Engineer: The target is a TonB C-terminal domain-containing protein from Alphaproteobacteria, possibly just one domain of it.

Target sequence: MKHLILASLFVAGAAAAAPTLETGSGDWSNVPQMHPRGSATIDTDVVTAMIGLVDSGECNIPGQRPGRISMSVPFLTKFDAQGLAERVVIRPVGCTRADGLLAQEVRRMVETRIFRPEGGEQEGWFRGEIAFSYFRE

Starting minibinder, our first template: MIKRKVIAHINPEEKDGKPIQKIKFEAYKVDEKGKIIKKLKEEVEDMEIEEVLDKVEDKMEELMKELRR

The two are predicted to dock like this:
């Protein structure tokens, strides 16, 4: 009986080794990268909404203009001990509404296991990236 | 009026133990009624991650030029 408490603490301690990360710094170079399993294509509805935000002038995103969008969106995901997403953070693109659309799309990709932990660990912070370009004339 | 669109999807992958960028391009020429009258698809694998968007943009301009023919 006396040793059951020790075994529980040992198992819990071994499973809870996730590091703390300052996500606001923007330096994610030490975060292990994950690669998409299958197609990481941004949903057509999200692309259309992004185009609309730039076309209307609601979003003034650096480097983007109506009919010429080309962006890469780095993101972080914190996974729990079961490999399920706890938190998703994107690098802001310069427009709050666009950030929201992209964060929602990244969460969908993580929750559908397009992005998932690599290298044997299921818990902790991992970084990924989605990108797309759209030219129209 | 005729419309021309080019879309690129950029997927980081691993091939033979090396990181690559797999890029899928779709290019469409569309008439005034919304009918696709020309369609091009191309896939490129790029082993270098730096400047990938510049290379993608160059390819998209090449495909746009092809749609103008």
């Amino acid at each position: 009986m006396k040793h059951l408490i020790l075994a529980s603490l040992f198992v819990a301690g071994a499973a809870a080794a996730a590091p703390t990360l300052e996500t606001g710094s923007g330096d994610w170079s030490n975060v292990p990268q994950m690669h998409p399993r299958g197609s990481a294509t941004i949903d057509t509805d999200v692309v259309t909404a992004m185009i609309g935000l730039v076309d209307s002038g609601e979003c003034n995103i650096p480097g983007q203009r109506p009919g010429r969008i080309s962006m890469s969106v780095p993101f972080l995901t914190k996974f729990d001990a079961q490999g399920l997403a706890e938190r998703v953070v994107i690098r802001p693109v310069g427009c709050t509404r666009a950030d929201g659309l992209l964060a929602q799309e990244v969460r969908r990709m993580v929750e559908t296991r397009i992005f998932r932990p690599e290298g044997g660990e299921q818990e902790g912070w991992f970084r990924g990236e989605i990108a797309f370009s759209y030219f129209r004339e | 009026m005729i419309k021309r669109k080019v879309i690129a999807h950029i997927n980081p992958e691993e091939k033979d133990g090396k990181p690559i960028q797999k890029i899928k391009f779709e290019a469409y020429k569309v008439d005034e009624k919304g009918k696709i009258i020309k369609k091009l698809k191309e896939e490129v694998e790029d082993m270098e991650i730096e400047e990938v968007l510049d290379k993608v943009e160059d390819k998209m301009e090449e495909l746009m030029k092809e749609l103008r023919r």

Where does it sit?

Analyst: The binder's first strand pairs with the target strand around Ser133 and Phe135, with the binder's helix alongside. The target loop around Pro36 and Ala40 borders the site. All structures and effects on binding here are computed estimates, not measurements.

Engineer: Binder His9 rests on target Thr41, and helix residue Met64 on target Phe135, Arg136 and Glu137. Would H9I with M64Y make a stronger or weaker binder?

Analyst: Much weaker, by prediction. No reliable pose emerges, so neither replacement can be singled out.

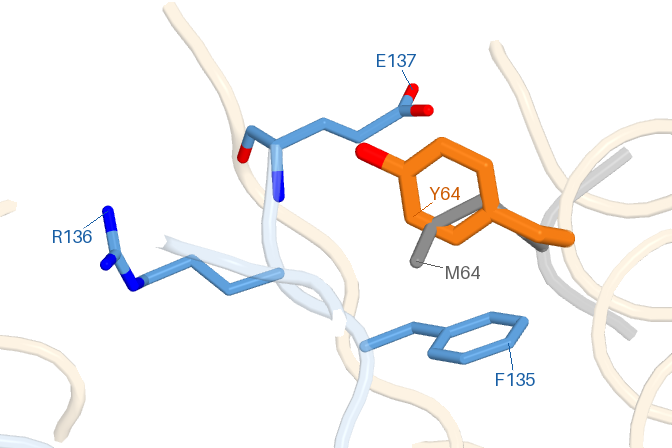
M64Y, laid onto the earlier pose, by target Phe135, Arg136 and Glu137, with the old side chain gray, the new orange and target residues blue. The close-ups each come from a single predicted structure, whose polar contacts are dashed; the description keeps to bonds found in a majority of the models.

Engineer: Binder Lys3 grazes target Glu137, while helix residue Glu61 forms a salt bridge with target Arg68 and leans on Phe135. Would K3Y with E61F leave binding unaffected?

Analyst: No, predicted binding drops sharply, and the placement becomes uncertain. Phenylalanine cannot pair with arginine's charge as glutamate does, which may contribute.

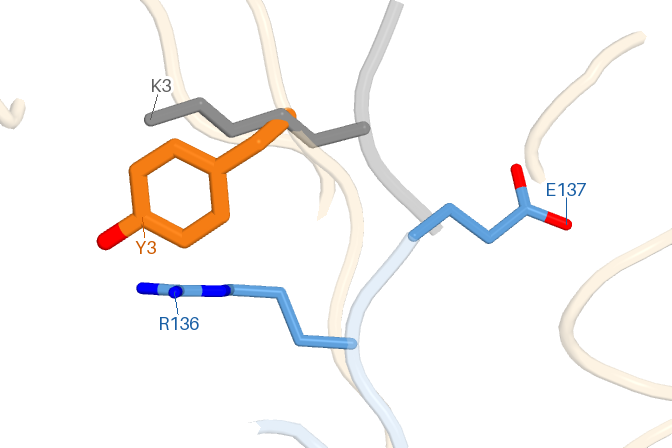
K3Y near target Arg136 and Glu137.

Engineer: Binder Ala8 hydrogen-bonds to target Ser133, backbone to backbone. Which way does binding move with A8S plus E61V, at that same bridging glutamate?

Analyst: Steeply downward in the model, with no dependable pose. The salt bridge is again impossible, though serine's poorer fit to a strand could also matter.

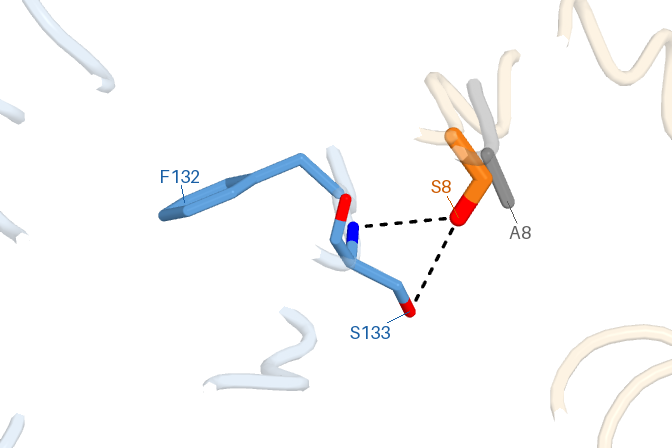
A8S beside target Phe132 and Ser133.

Engineer: On the binder's helix, Leu53 lies against target Met71 and Ser72. Does L53M, together with E61L at the salt bridge, gain or lose affinity?

Analyst: It loses predicted affinity. Met53 finds no lasting partner, and Leu61 keeps target Phe135 but not the bridge. Binder Glu57 also leaves target Ser70, and binder Pro12 leaves target Pro36. Hydrophobic contact at 61 seems a poor substitute for charge.

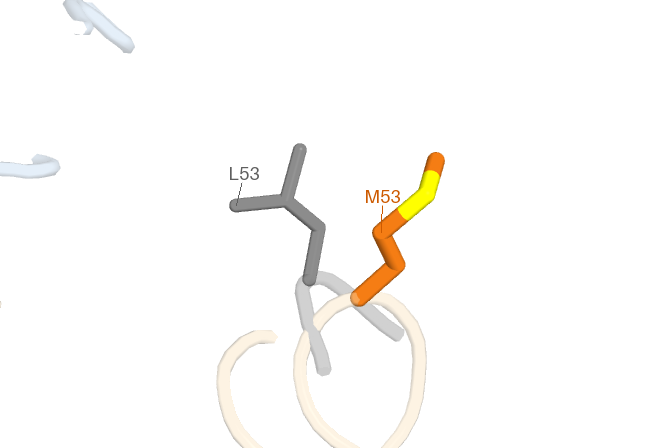
L53M, with the old binder laid onto the new pose and no target residue close enough to draw.

Engineer: Binder Glu13 brushes target His35, Leu53 meets target Met71 and Ser72, and Met64 covers the target's last residues. Do E13S, L53F and M64E reduce the hold?

Analyst: Yes, the predicted hold is greatly reduced, and no convincing complex forms. Glu64 might repel target Glu137, but three replacements share the result.

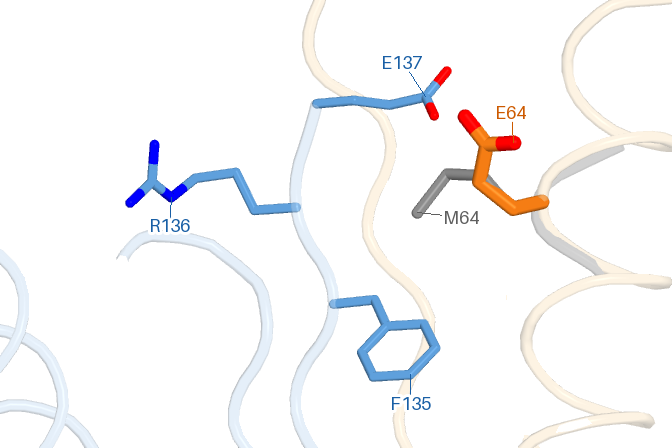
M64E, laid onto the earlier pose, near target Phe135, Arg136 and Glu137.

Engineer: Binder Lys3 skims target Glu137, Lys5 lies on target Tyr134, and helix residue Met60 spans target Ser133 to Phe135. Stronger or weaker with K3T, K5Y and M60Q?

Analyst: Stronger, as predicted, so this becomes the template. Thr3 meets target Arg136, and Tyr5 lies against Tyr134 and Arg136. Gln60 still touches target Phe135 while hydrogen-bonding to its Arg68 and Ser133, including the serine's backbone. An amide plausibly satisfies polar groups that methionine only covers, though the credit is shared. Binder Arg4 and Glu57 also gain salt bridges, to target Glu137 and Arg65 respectively.

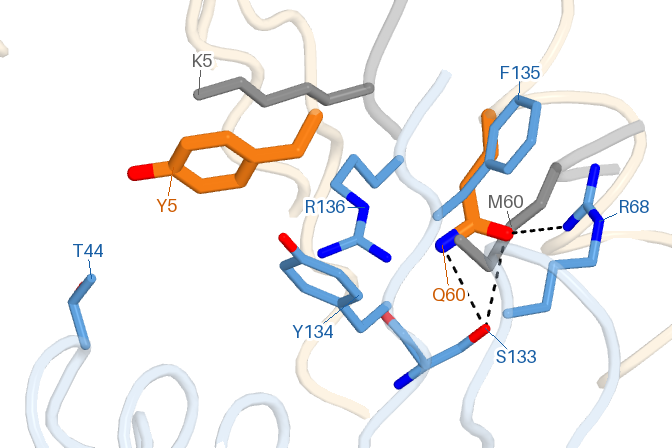
M60Q and K5Y among target Arg68, Ser133, Tyr134, Phe135 and Arg136.

Engineer: Binder Ala8 pairs with the target's Ser133 backbone, and Gln60 makes those hydrogen bonds. Is binding unaffected by A8V with Q60N?

Analyst: No, it is expected to fall a long way, and the pose changes. Val8 loses the pairing and only grazes target Ser39, while Asn60 keeps just Phe135. The shorter amide may not reach its partners, or valine may crowd the strand.

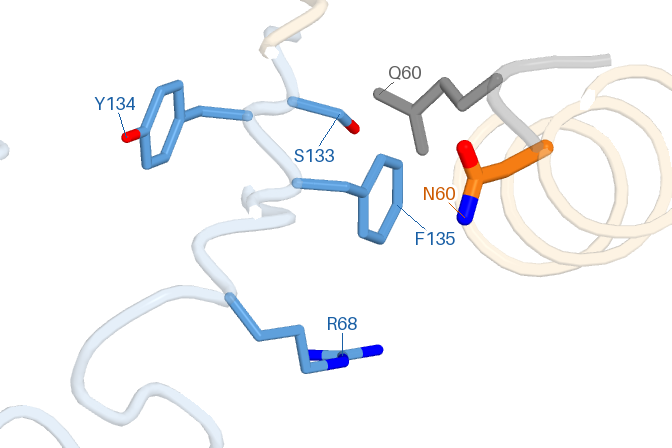
Q60N by target Arg68, Ser133, Tyr134 and Phe135.

Engineer: Binder Ile7 rests on target Tyr134, and Pro12 lightly touches the target's loop and Glu129. The binder's own Arg68 bridges to target Glu137. What direction for I7V, P12N and R68Y?

Analyst: Far downward, by prediction. Val7 hardly reaches target Tyr134. Asn12 hydrogen-bonds to target Glu129 and Tyr68 to Glu137, but binder Arg4 loses both its backbone bond and its bridge to Glu137. That end of the interface apparently loosens.

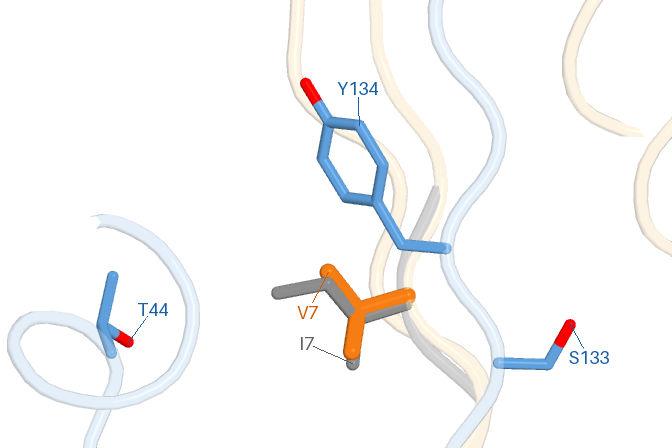
I7V near target Thr44, Ser133 and Tyr134.

Engineer: Binder His9 now touches target Thr41 and Ile42, bonding to the latter's backbone. Binder Glu57 and Glu61 bridge to target Arg65 and Arg68. Do H9F, E57K and E61M gain or lose affinity?

Analyst: They lose a great deal of predicted affinity, leaving no trustworthy pose. Removing both acids and putting lysine near the target's arginines is a plausible cause.

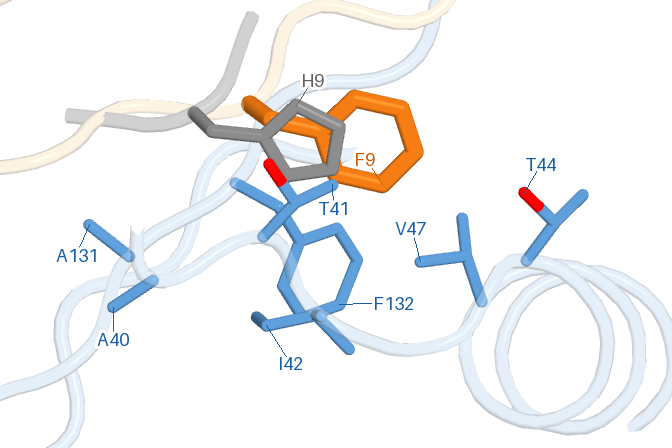
H9F near target Thr41, Ile42 and Phe132.

Engineer: Binder Asn11 touches target Pro36 and bonds to Ala40's backbone, Pro12 skims the same loop, and binder Arg68 pairs with target Glu137. Do N11I, P12W and R68N reduce the hold?

Analyst: Yes, severely in the model. Ile11 touches target Ala40 but cannot make that bond, Trp12 meets His35, and Asn68 keeps only a hydrogen bond to Glu137. Binder Glu57 loses its bridge and Gln60 part of its bonding. Added bulk seems not to repay the polar losses.

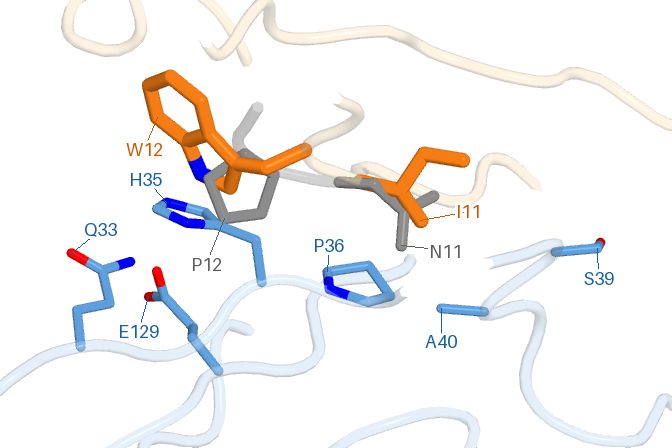
N11I and P12W beside target His35, Pro36, Ala40 and Glu129.

Engineer: Binder Arg4 holds target Glu137 by backbone bond and salt bridge, and His9 sits on target Thr41 and Ile42. Stronger or weaker with R4H and H9Y?

Analyst: Predicted to be much weaker. Tyr9 preserves histidine's contacts, but His4 loses Glu137 and only brushes target Phe135 and Arg136. That suggests position 4 is the problem, despite new contacts from binder Ile2 and Ile36.

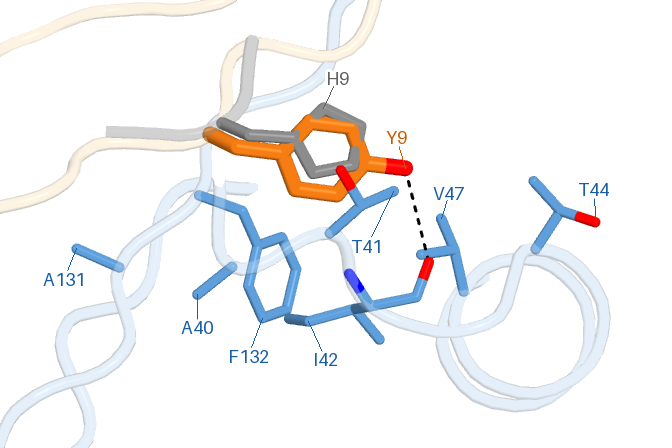
H9Y near target Thr41, Ile42 and Phe132.

Engineer: With binder His9 on target Thr41 and Ile42, and Pro12 just reaching target Glu129 and the loop, would H9F plus P12K leave binding unaffected?

Analyst: No, predicted binding rises, making this the template. Phe9 keeps both neighbours without the backbone bond, and Lys12 forms a salt bridge with target Glu129, a likely contributor. Phenylalanine is evidently acceptable at 9, which points to the helix replacements in the earlier H9F design.

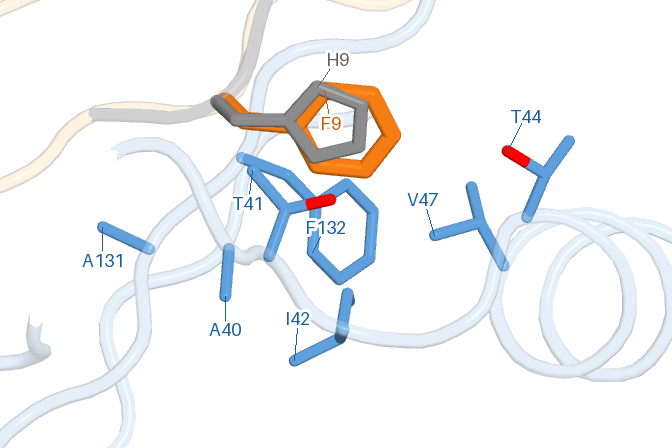
H9F among target Ala40, Thr41, Ile42 and Phe132.

Engineer: Binder Tyr5 contacts target Thr48, Tyr134 and Arg136, and Phe9 covers target Thr41 and Ile42. Which direction for Y5N with F9N?

Analyst: Downward, by prediction. Asn5 keeps only target Tyr134, adding a hydrogen bond, and Asn9 only Thr41. Binder Gln60 also loses its bond to target Arg68. Small amides probably cover too little of the surface the rings occupied.

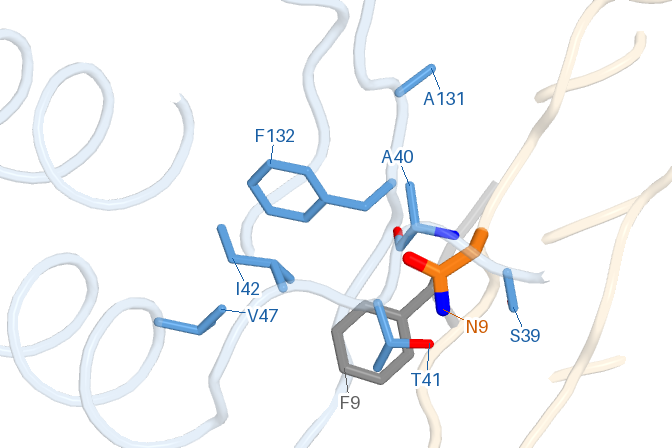
F9N near target Thr41, Ile42 and Phe132.

Engineer: Binder Glu13 grazes target His35, Pro36 and Gly38, and Glu43, on the binder's third strand, grazes target Ser39. Do E13M and E43I gain or lose affinity?

Analyst: They lose predicted affinity. Met13 settles against target Pro36 and Gly38, but Ile43 has no stable partner and binder Ile7 leaves target Tyr134. With other contacts gained, the cause is unclear.

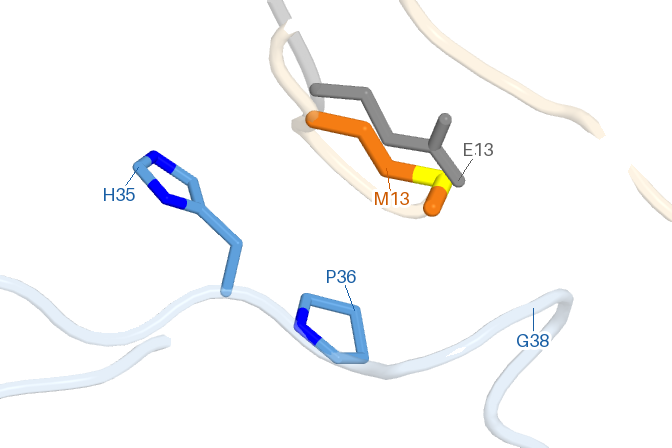
E13M beside target His35, Pro36 and Gly38.

Engineer: Binder Glu13 still skims that loop, and Lys22, on the second strand, makes no lasting target contact. Do E13L and K22R reduce the hold?

Analyst: No, the modelled hold becomes firmer, and this is now the template. Leu13 rests on target Pro36, while Arg22 just reaches Ser39. Binder Phe9 adds target Phe132, and binder Asn11 regains close contact with Ala40. Leucine may suit proline's nonpolar ring, but methionine touched it too in a losing design, so that contact alone is no explanation.

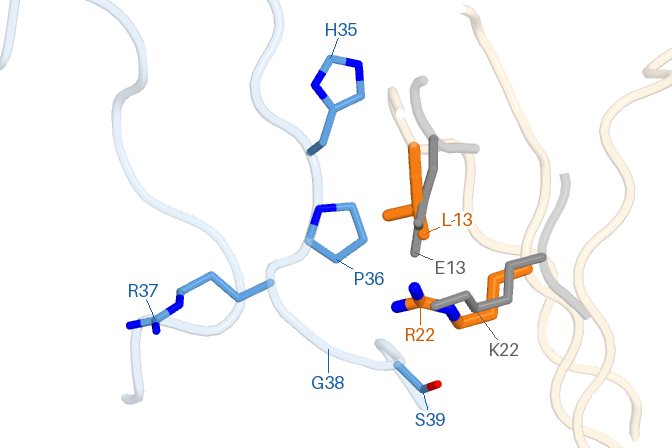
E13L and K22R along the target loop from His35 to Ser39.

Engineer: Binder Glu43 and helix residue Glu66 have no consistent target partners. Stronger or weaker with E43V and E66L?

Analyst: Far weaker, according to the prediction. Neither new residue engages the target, so contacts do not explain it. Losing these charges might affect the binder's own fold.

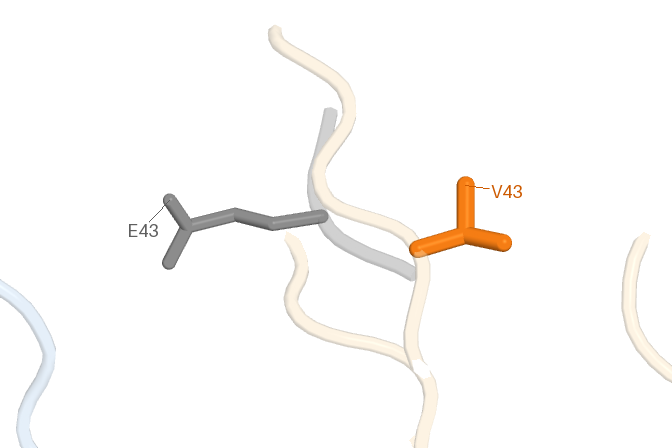
E43V, with the old binder laid onto the new pose and no target residue close enough to draw.

Engineer: Binder Met64 covers target Phe135, Arg136 and Glu137, while its neighbour Lys65 has no regular contact. Is binding unaffected by M64I with K65E?

Analyst: No, predicted binding drops. Ile64 lets go of target Arg136, and Glu65 finds no partner. Amid other shifts, binder Glu57 loses its bridge and Phe9 leaves target Phe132. Methionine's flexible length may fit here better than a branched side chain.

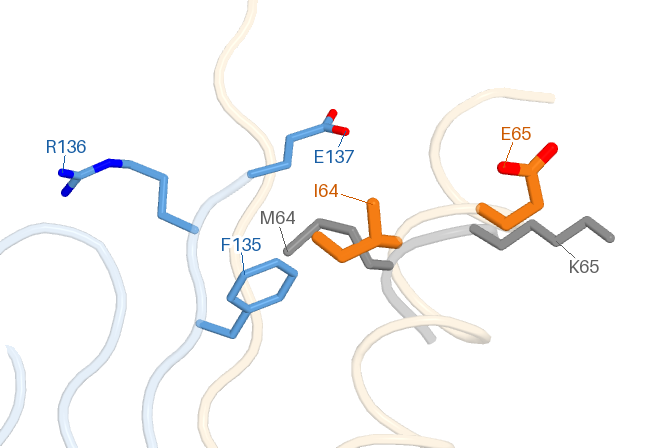
M64I and K65E near target Phe135, Arg136 and Glu137.

Engineer: Which design is best overall?

Analyst: The one carrying K3T, K5Y, H9F, P12K, E13L, K22R and M60Q. Its interface is confidently modelled, and its predicted binding is far better than the start's.

Final sequence: MITRYVIAFINKLEKDGKPIQRIKFEAYKVDEKGKIIKKLKEEVEDMEIEEVLDKVEDKQEELMKELRR

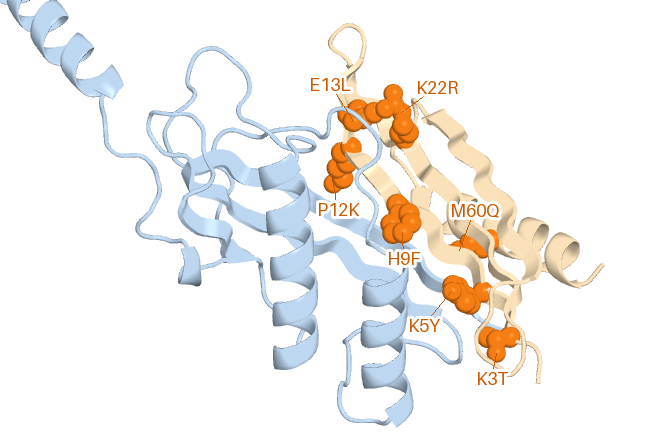
The final complex, with the target pale blue, the binder pale orange and side chains that differ from the start as orange spheres.

Engineer: So what does this target want?

Analyst: The predictions favor a binder strand whose positions 4, 6, 8 and 10 pair with the backbone of target Glu137, Phe135, Ser133 and Ala131. Between them, they favor rings at 5 and 9 and isoleucine at 7. By the target's loop, binder Asn11 bonds to Ala40's backbone and Leu13 covers Pro36.

They also favor matched charges: binder Arg4 and Arg68 for target Glu137, binder Lys12 for target Glu129, and binder Glu57 and Glu61 for target Arg65 and Arg68. On the helix, glutamine at 60 supplies hydrogen bonds and methionine at 64 covers the target's tail.

They disfavor removing those charges, shortening the side chains at 5, 7, 9 or 60, and making binder Glu43 hydrophobic. Since every replacement came with others, each preference remains an inference.